# Side-chain changes in an antibody Fv directed at a phage tail assembly protein

The site on this phage tail assembly protein from Candidatus Hydrogenedentes posed a problem of mixed chemistry. Its helices present methionines, leucines and aromatic rings among acidic and basic side chains, so a binder has to cover nonpolar surface while accommodating the charges beside it. All structures and binding outcomes described here were computed rather than measured.

Target sequence (possibly one domain of the protein): MEQENHAAAAARADSGDRKTFTLDRPYRLATGVMLEQVTVRRAKVRDMKIAQARGNGTAEMELAMISICSDPPITPEDLDEMDFKDYLAIQGFFR

Starting Fv: VH: EVQLVESGGGLVQPGGSLRLSCAASGYTFSDYFIHWVRQAPGKGLEWIGGIFPGLGMIIFSPKFKGRFTISADTSKNTAYLQMNSLRAEDTAVYYCARRQFFVAFDYWGQGTLVTVSS VL: DIQMTQSPSSLSASVGDRVTITCRASSSVRLFYLHWYQQKPGKAPKLLIYSALVLQSGVPSRFSGSRSGTDFTLTISSLQPEDFATYYCQQRDSGWTFGQGTKVEIK

Here is the predicted structure of the unmutated complex.
């Protein structure tokens, strides 16, 4: 049920300001939900300032940027468990 | 072609001040960090701090707080390192280096030598 | 801040040798925030590998990176004369710290 909801929510990959990534290595989040797709949106200045509060220019800021901009929300701790190449692809959207 | 060119190095007496410049070209200046990294003669690399000009975001090593400041002028595509109250141990080659969020220093300048000596 | 201890401090090797350089972190470092640089005498550092495993554009495939626990490794599979340099690891997971460097010399 939760896995299907995440996949359905992530299926929308429709504009230059959003992109849906289908993971090569789906995995289970700490909540028990299976993550198969992630939709990310472009960060706005407000998002970057929110992320900056987690640590100015640090790794924590960068993880927070992805967390804030992801649908479904993915915690920094759950990002640590993502397949390396899937993560590289997602972070590339923000570069 | 991405280029970073440091300038402003030279000989300065202890207690003196010096401003280094890092002129950037070949990319959108406001989209990348510029960091300062130094290397004392025969020694390793030491991070000083950086700036993300697009947000005016500045980060510093606690070691250099109060003596060094970093700024940028987006109209000139130039970052600056202002060094005050210089000591002999600040003698080093000073590099600027570029990076994006998430990644490493992909381009470096040639470095500029600062010598602090009586 | 996480400190990086490189080993060895220097090594001598012949052209064609497999060379391994290790950086040990004082605590856990995420793969994404460990990088390797090459520096030749009188030159600026050059990025070789970022995010522990990703080869920078234009870097020969004889260079590779890996991680085991808190140990990060740079490997040169077949040493070439142009690989004579000092190598630095750098982490930015907590603070911004470089290893002390490993000088690779040709026998």

Residues are numbered sequentially along each chain. Each mutant was built on, and compared with, the best design so far, called the incumbent.

## 1. Light-chain L31R

Light-chain L31, in CDR-L1, lay against target F84. L31R was predicted to be unfavorable for binding. Arginine still reached F84, but heavy-chain M57 and I59 lost their packing on target N56. A compact hydrocarbon probably suited the F84 ring better than a flexible, charged side chain.

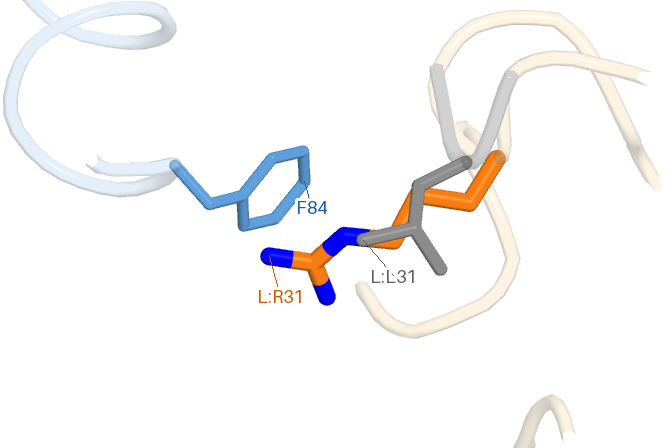
Light-chain L31R beside target F84, with the old side chain gray, the new one orange and target residues blue. In every panel, a dashed line is a polar contact in that particular model; the discussion ignores those that don't recur across predictions.

## 2. Light-chain F32D + Y50F

Light-chain F32 contacted target F84 and Y87, while framework Y50 grazed target R95. The double mutant was modelled to bind less strongly than the incumbent. D32 stayed against both rings and hydrogen-bonded to Y87, whereas F50 made no persistent contact. Partly burying a carboxylate may have cost more than the bond returned, although removal of the Y50 hydroxyl could also have contributed.

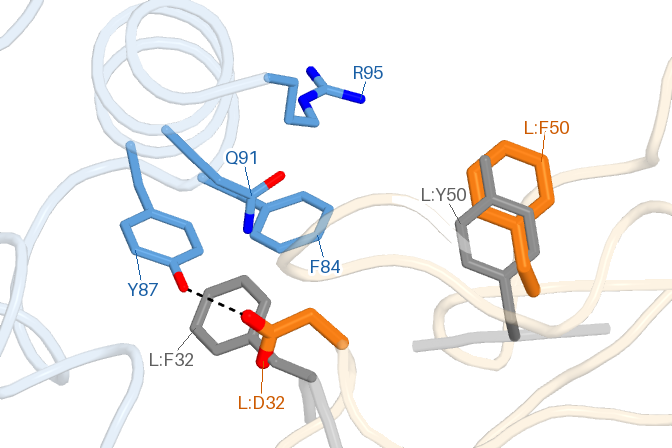
Light-chain F32D + Y50F with target F84, Y87, Q91 and R95.

## 3. Light-chain R30K + Y33R

In CDR-L1, R30 rested on target L63 and formed a salt bridge with target D80, and Y33 covered target A59. Following R30K + Y33R, predicted binding was severely impaired. No reliable arrangement of the complex emerged, so contacts could not explain the loss. Lysine preserved the charge at position 30 but not the guanidinium geometry, and arginine put a charge where a ring had been.

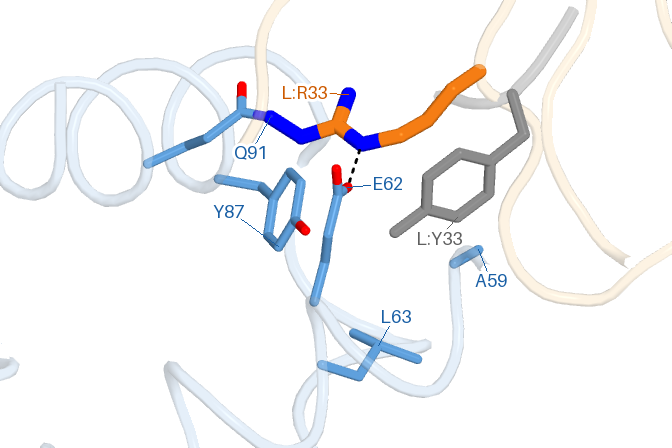
Light-chain Y33R near target A59, E62 and L63.

## 4. Light-chain F32L + Y33S

These changes removed the light-chain rings that touched target F84 and Y87 (F32) and A59 (Y33). Per the model, binding moved neither appreciably up nor down, and the incumbent was retained. L32 kept both aromatic partners and also reached target A59 and L63, while S33 only brushed A59. Leucine may have made up for some of the packing surrendered at position 33.

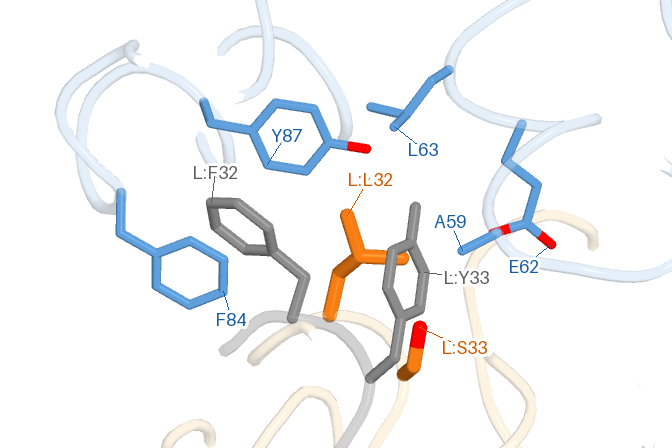
Light-chain F32L + Y33S with target A59, L63, F84 and Y87.

## 5. Heavy-chain F52L + light-chain L53R

Heavy-chain F52, in CDR-H2, sat on target M48, and light-chain L53, in CDR-L2, on target F84. The mutant probably bound about as strongly as the incumbent and was not adopted. L52 lost M48, while R53 stayed on F84. Backbone hydrogen bonds rearranged, with heavy-chain I58 switching from target N56 to Q52 and heavy-chain F60 taking up N56, which may have offset the lost packing.

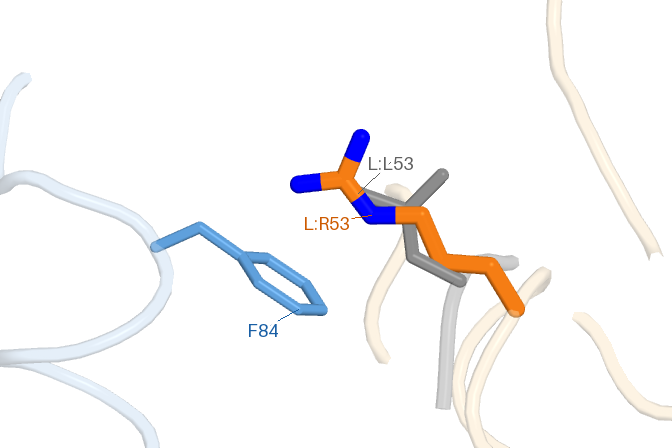
Light-chain L53R beside target F84.

## 6. Heavy-chain F102Y + light-chain R92N

Heavy-chain F102, in CDR-H3, nestled among target E62, I66, Q91, F94 and R95, with its backbone hydrogen-bonded to E62. Light-chain R92, in CDR-L3, formed a salt bridge with E62. For F102Y + R92N, computed binding was much lower. The complex could not be placed with confidence. An added hydroxyl may have fitted poorly in the enclosed F102 site, but the two changes were not separated.

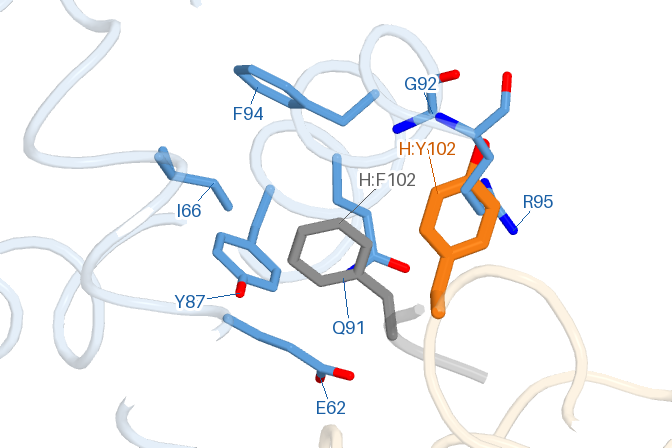
Heavy-chain F102Y, laid onto the earlier design's pose, among target E62, I66, Q91, F94 and R95.

## 7. Heavy-chain V103E + light-chain L31S

Heavy-chain V103 leaned on target R95, and light-chain L31 on target F84. The pairing V103E + L31S was predicted to be strongly unfavorable. Glutamate might in principle have paired with R95, but there was no dependable structure in which to check. Both changes exchanged hydrophobic side chains for polar ones, and either could have been responsible.

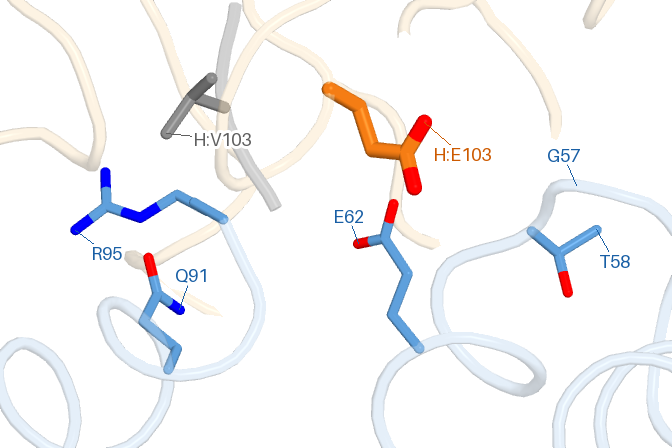
Heavy-chain V103E, laid onto the earlier design's pose, near target E62, Q91 and R95.

## 8. Heavy-chain F101S + light-chain Y33E

Heavy-chain F101, in CDR-H3, packed against target M48, M61, E62 and M65, and light-chain Y33 against target A59. The mutant was expected to bind far less strongly than the incumbent. Its binding mode was uncertain. Serine presumably left the methionine cluster uncovered, and glutamate may have been repelled by nearby target E62.

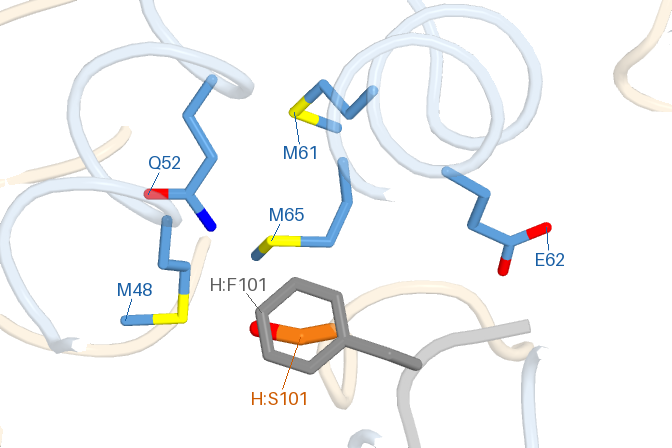
Heavy-chain F101S with target M48, M61, E62 and M65.

## 9. Heavy-chain I59R + light-chain L31M

Heavy-chain I59, in CDR-H2, touched target N56 and G57, while light-chain L31 touched target F84. Following I59R + L31M, the modelled complex showed greatly impaired binding. No trustworthy pose was available to explain this. Arginine was the larger chemical departure, but even methionine lacks leucine's branched shape.

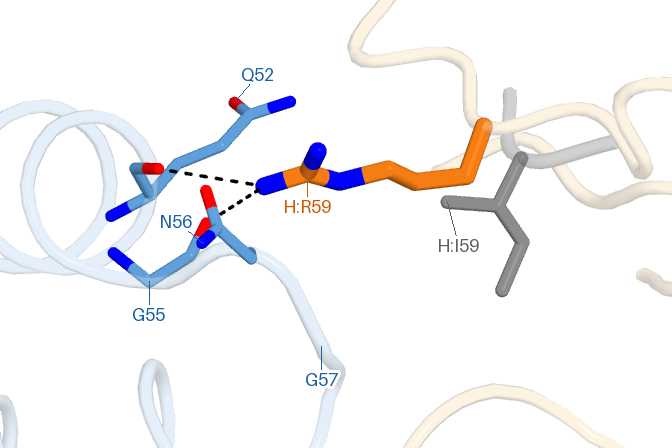
Heavy-chain I59R near target Q52, N56 and G57.

## 10. Heavy-chain F101P

This change altered only the heavy-chain ring that faced target M48, M61, E62 and M65. Per the model, binding moved sharply downward. The new contacts could not be resolved. Proline removes the aromatic surface and restricts the backbone, so it may also have disturbed the neighboring heavy-chain F102.

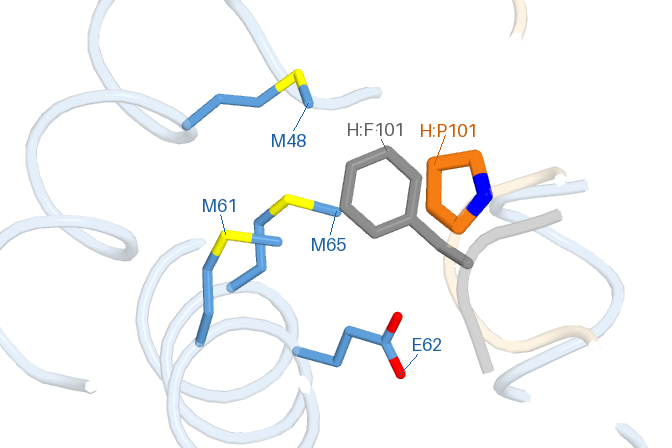
Heavy-chain F101P with target M48, M61, E62 and M65.

## 11. Light-chain R30Y

Light-chain R30 combined packing on target L63 with a salt bridge to target D80. The R30Y mutant probably bound much less strongly. Tyrosine contacted both residues and hydrogen-bonded to D80. A neutral hydroxyl appeared to be a poor substitute for a positive charge on this acidic stretch of the target.

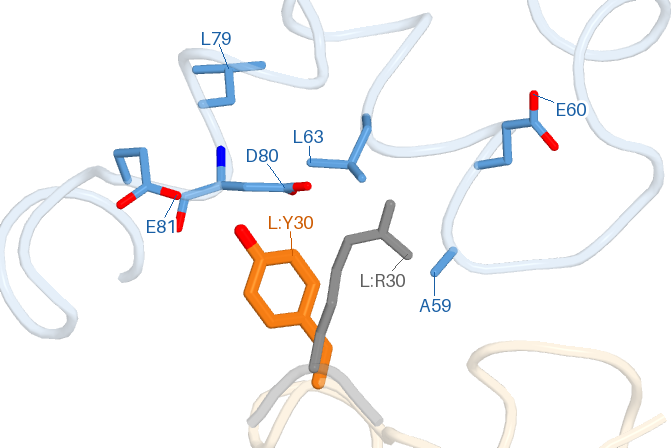
Light-chain R30Y near target E60, L63, D80 and E81.

## 12. Heavy-chain F101Y

F101Y added a hydroxyl to the heavy-chain ring lying on target M48, M61, E62 and M65. For this mutant, predicted binding was lower. Tyrosine kept the methionines but lost E62 and gained no hydrogen bond to the target. Together with the serine and proline results, this suggested that the site preferred a large, wholly nonpolar ring.

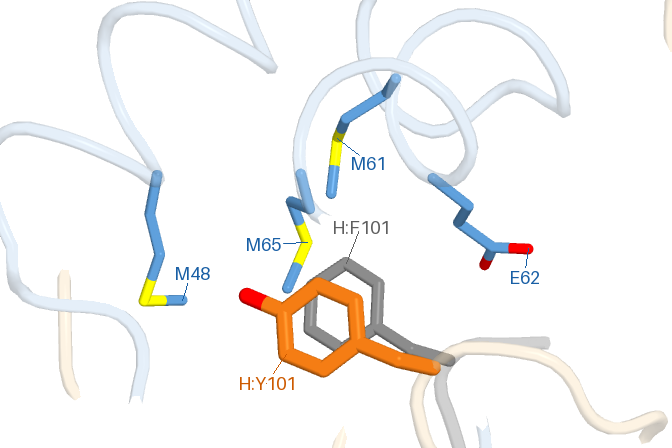
Heavy-chain F101Y with target M48, M61, E62 and M65.

## 13. Heavy-chain L55I + light-chain F32Q

Heavy-chain L55, in CDR-H2, touched target M48, and light-chain F32 touched target F84 and Y87. L55I + F32Q was predicted to be strongly favorable, and the mutant became the incumbent.

I55 spread across target V45, M48 and Q52, Q32 retained both rings, and light-chain Y33 gained a hydrogen bond to the target A59 backbone. Isoleucine's branching may have fitted the helix better, while a neutral amide could lie against the rings without aspartate's desolvation cost. Neither change could be credited alone.

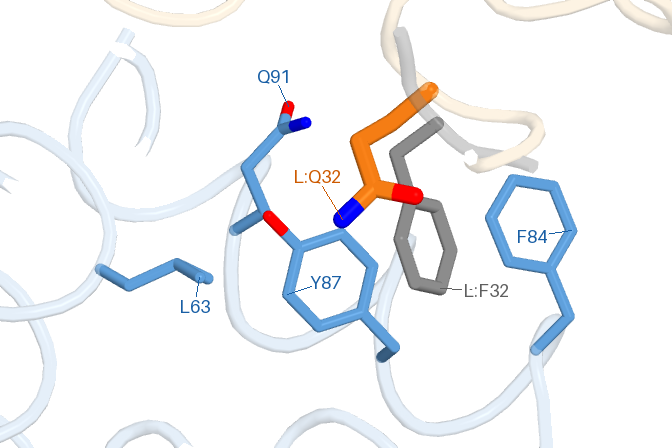
Light-chain F32Q with target L63, F84, Y87 and Q91.

## 14. Light-chain S51D + L53G

In CDR-L2, S51 made marginal contact with target F84 and L88, and L53 packed on F84. The mutant was computed to bind far less strongly than the incumbent. D51 formed a salt bridge with target R95, but G53 had no lasting contact. The ion pair apparently did not compensate for some combination of lost packing, greater loop flexibility and a charge near hydrophobic surface.

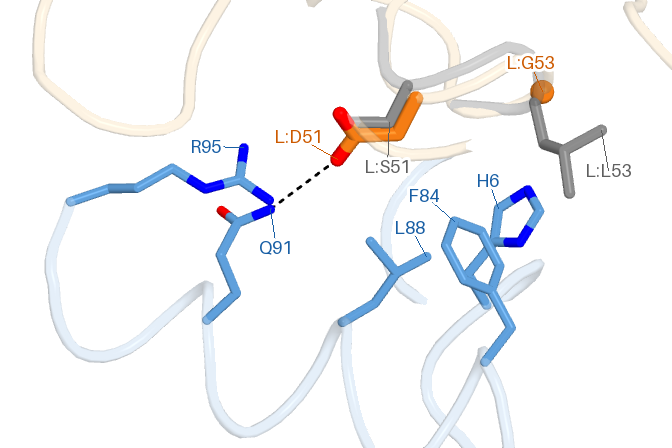
Light-chain S51D + L53G with target F84, L88, Q91 and R95.

## 15. Light-chain Y33F

In the incumbent, light-chain Y33 packed on target A59 and hydrogen-bonded to its backbone. Following Y33F, the complex showed improved predicted binding, and the change was carried forward. Phenylalanine kept the packing without the bond. The contacts alone did not explain the gain, though the hydroxyl may have cost more to desolvate than its bond repaid.

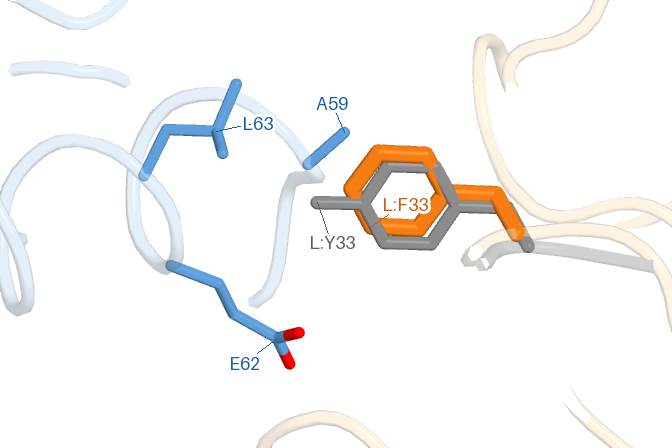
Light-chain Y33F with target A59, E62 and L63.

## 16. Heavy-chain R99F + light-chain R92N

Heavy-chain R99, in CDR-H3, and light-chain R92 both formed salt bridges with target E62. Per the model, binding after R99F + R92N moved upward, making this mutant the incumbent.

F99 only skimmed E62, and N92 only skimmed target T58 and A59. However, heavy-chain F33 and F101 gained packing on T58, and light-chain F33 on E62. Removing the bulky cations may have let these rings settle closer. The result also suggested that F102Y was the likelier liability in mutant 6, although the background differed.

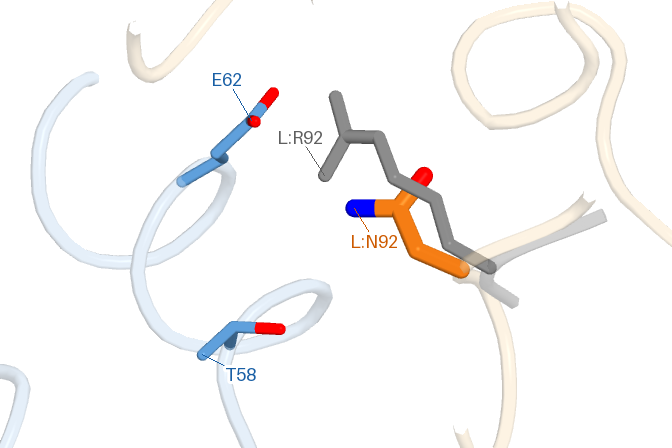
Light-chain R92N near target T58 and E62.

## 17. Heavy-chain I55W + light-chain W96H

Heavy-chain I55 now lay on target K49 and Q52, and light-chain W96, in CDR-L3, on target T58. The mutant probably bound about as strongly as the incumbent and was not adopted. W55 covered target V45, M48 and K49, while H96 largely withdrew from T58. Light-chain N92 gained a hydrogen bond to T58, and light-chain R30 lost a salt bridge to target E60. Gains and losses may have cancelled.

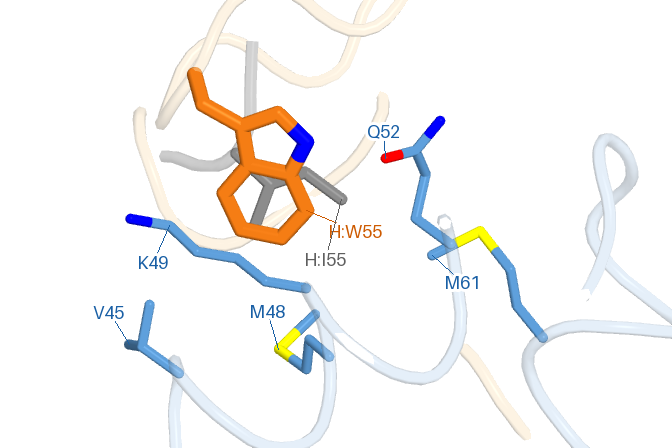
Heavy-chain I55W with target V45, M48, K49 and Q52.

## The best design and what the target favored

Mutant 16 was the best overall, carrying heavy-chain L55I + R99F and light-chain F32Q + Y33F + R92N. It was predicted to bind far better than the starting Fv, with a confidently modelled interface.

Final Fv: VH: EVQLVESGGGLVQPGGSLRLSCAASGYTFSDYFIHWVRQAPGKGLEWIGGIFPGIGMIIFSPKFKGRFTISADTSKNTAYLQMNSLRAEDTAVYYCARFQFFVAFDYWGQGTLVTVSS VL: DIQMTQSPSSLSASVGDRVTITCRASSSVRLQFLHWYQQKPGKAPKLLIYSALVLQSGVPSRFSGSRSGTDFTLTISSLQPEDFATYYCQQNDSGWTFGQGTKVEIK

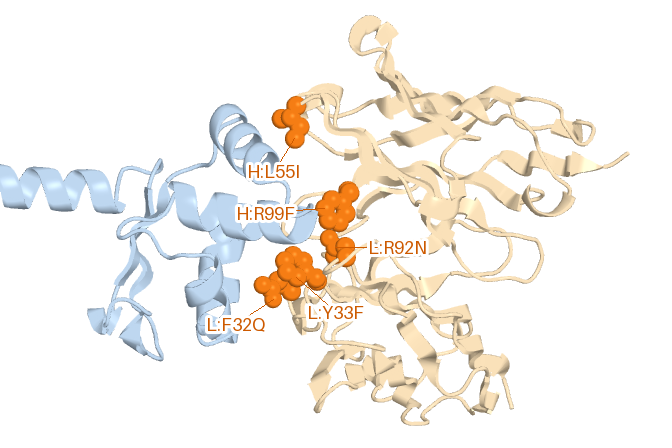
The final complex, with the target pale blue, the binder pale orange and side chains that differ from the start as orange spheres.

The predictions favored an interface centered on heavy-chain F101, against target M48, M61 and M65, and heavy-chain F102, against target I66 and F94 with a backbone bond to E62. Phenylalanine was preferred at 101 and, less certainly, at 102. Light-chain R30 supplied the positive charge for target D80 and E60, whereas target E62 did not appear to need a salt bridge.

Around this core, the predictions favored leucine at light-chain 31 against target F84 and phenylalanine at light-chain 33 against target A59. Isoleucine at heavy-chain 55 and glutamine at light-chain 32 were supported as a pair. The changes to avoid were shrinking or hydroxylating heavy-chain F101, neutralizing light-chain R30 and, on evidence from paired changes, placing acidic side chains beside target F84 and Y87. A new hydrogen bond or salt bridge was not by itself a sign of better predicted binding.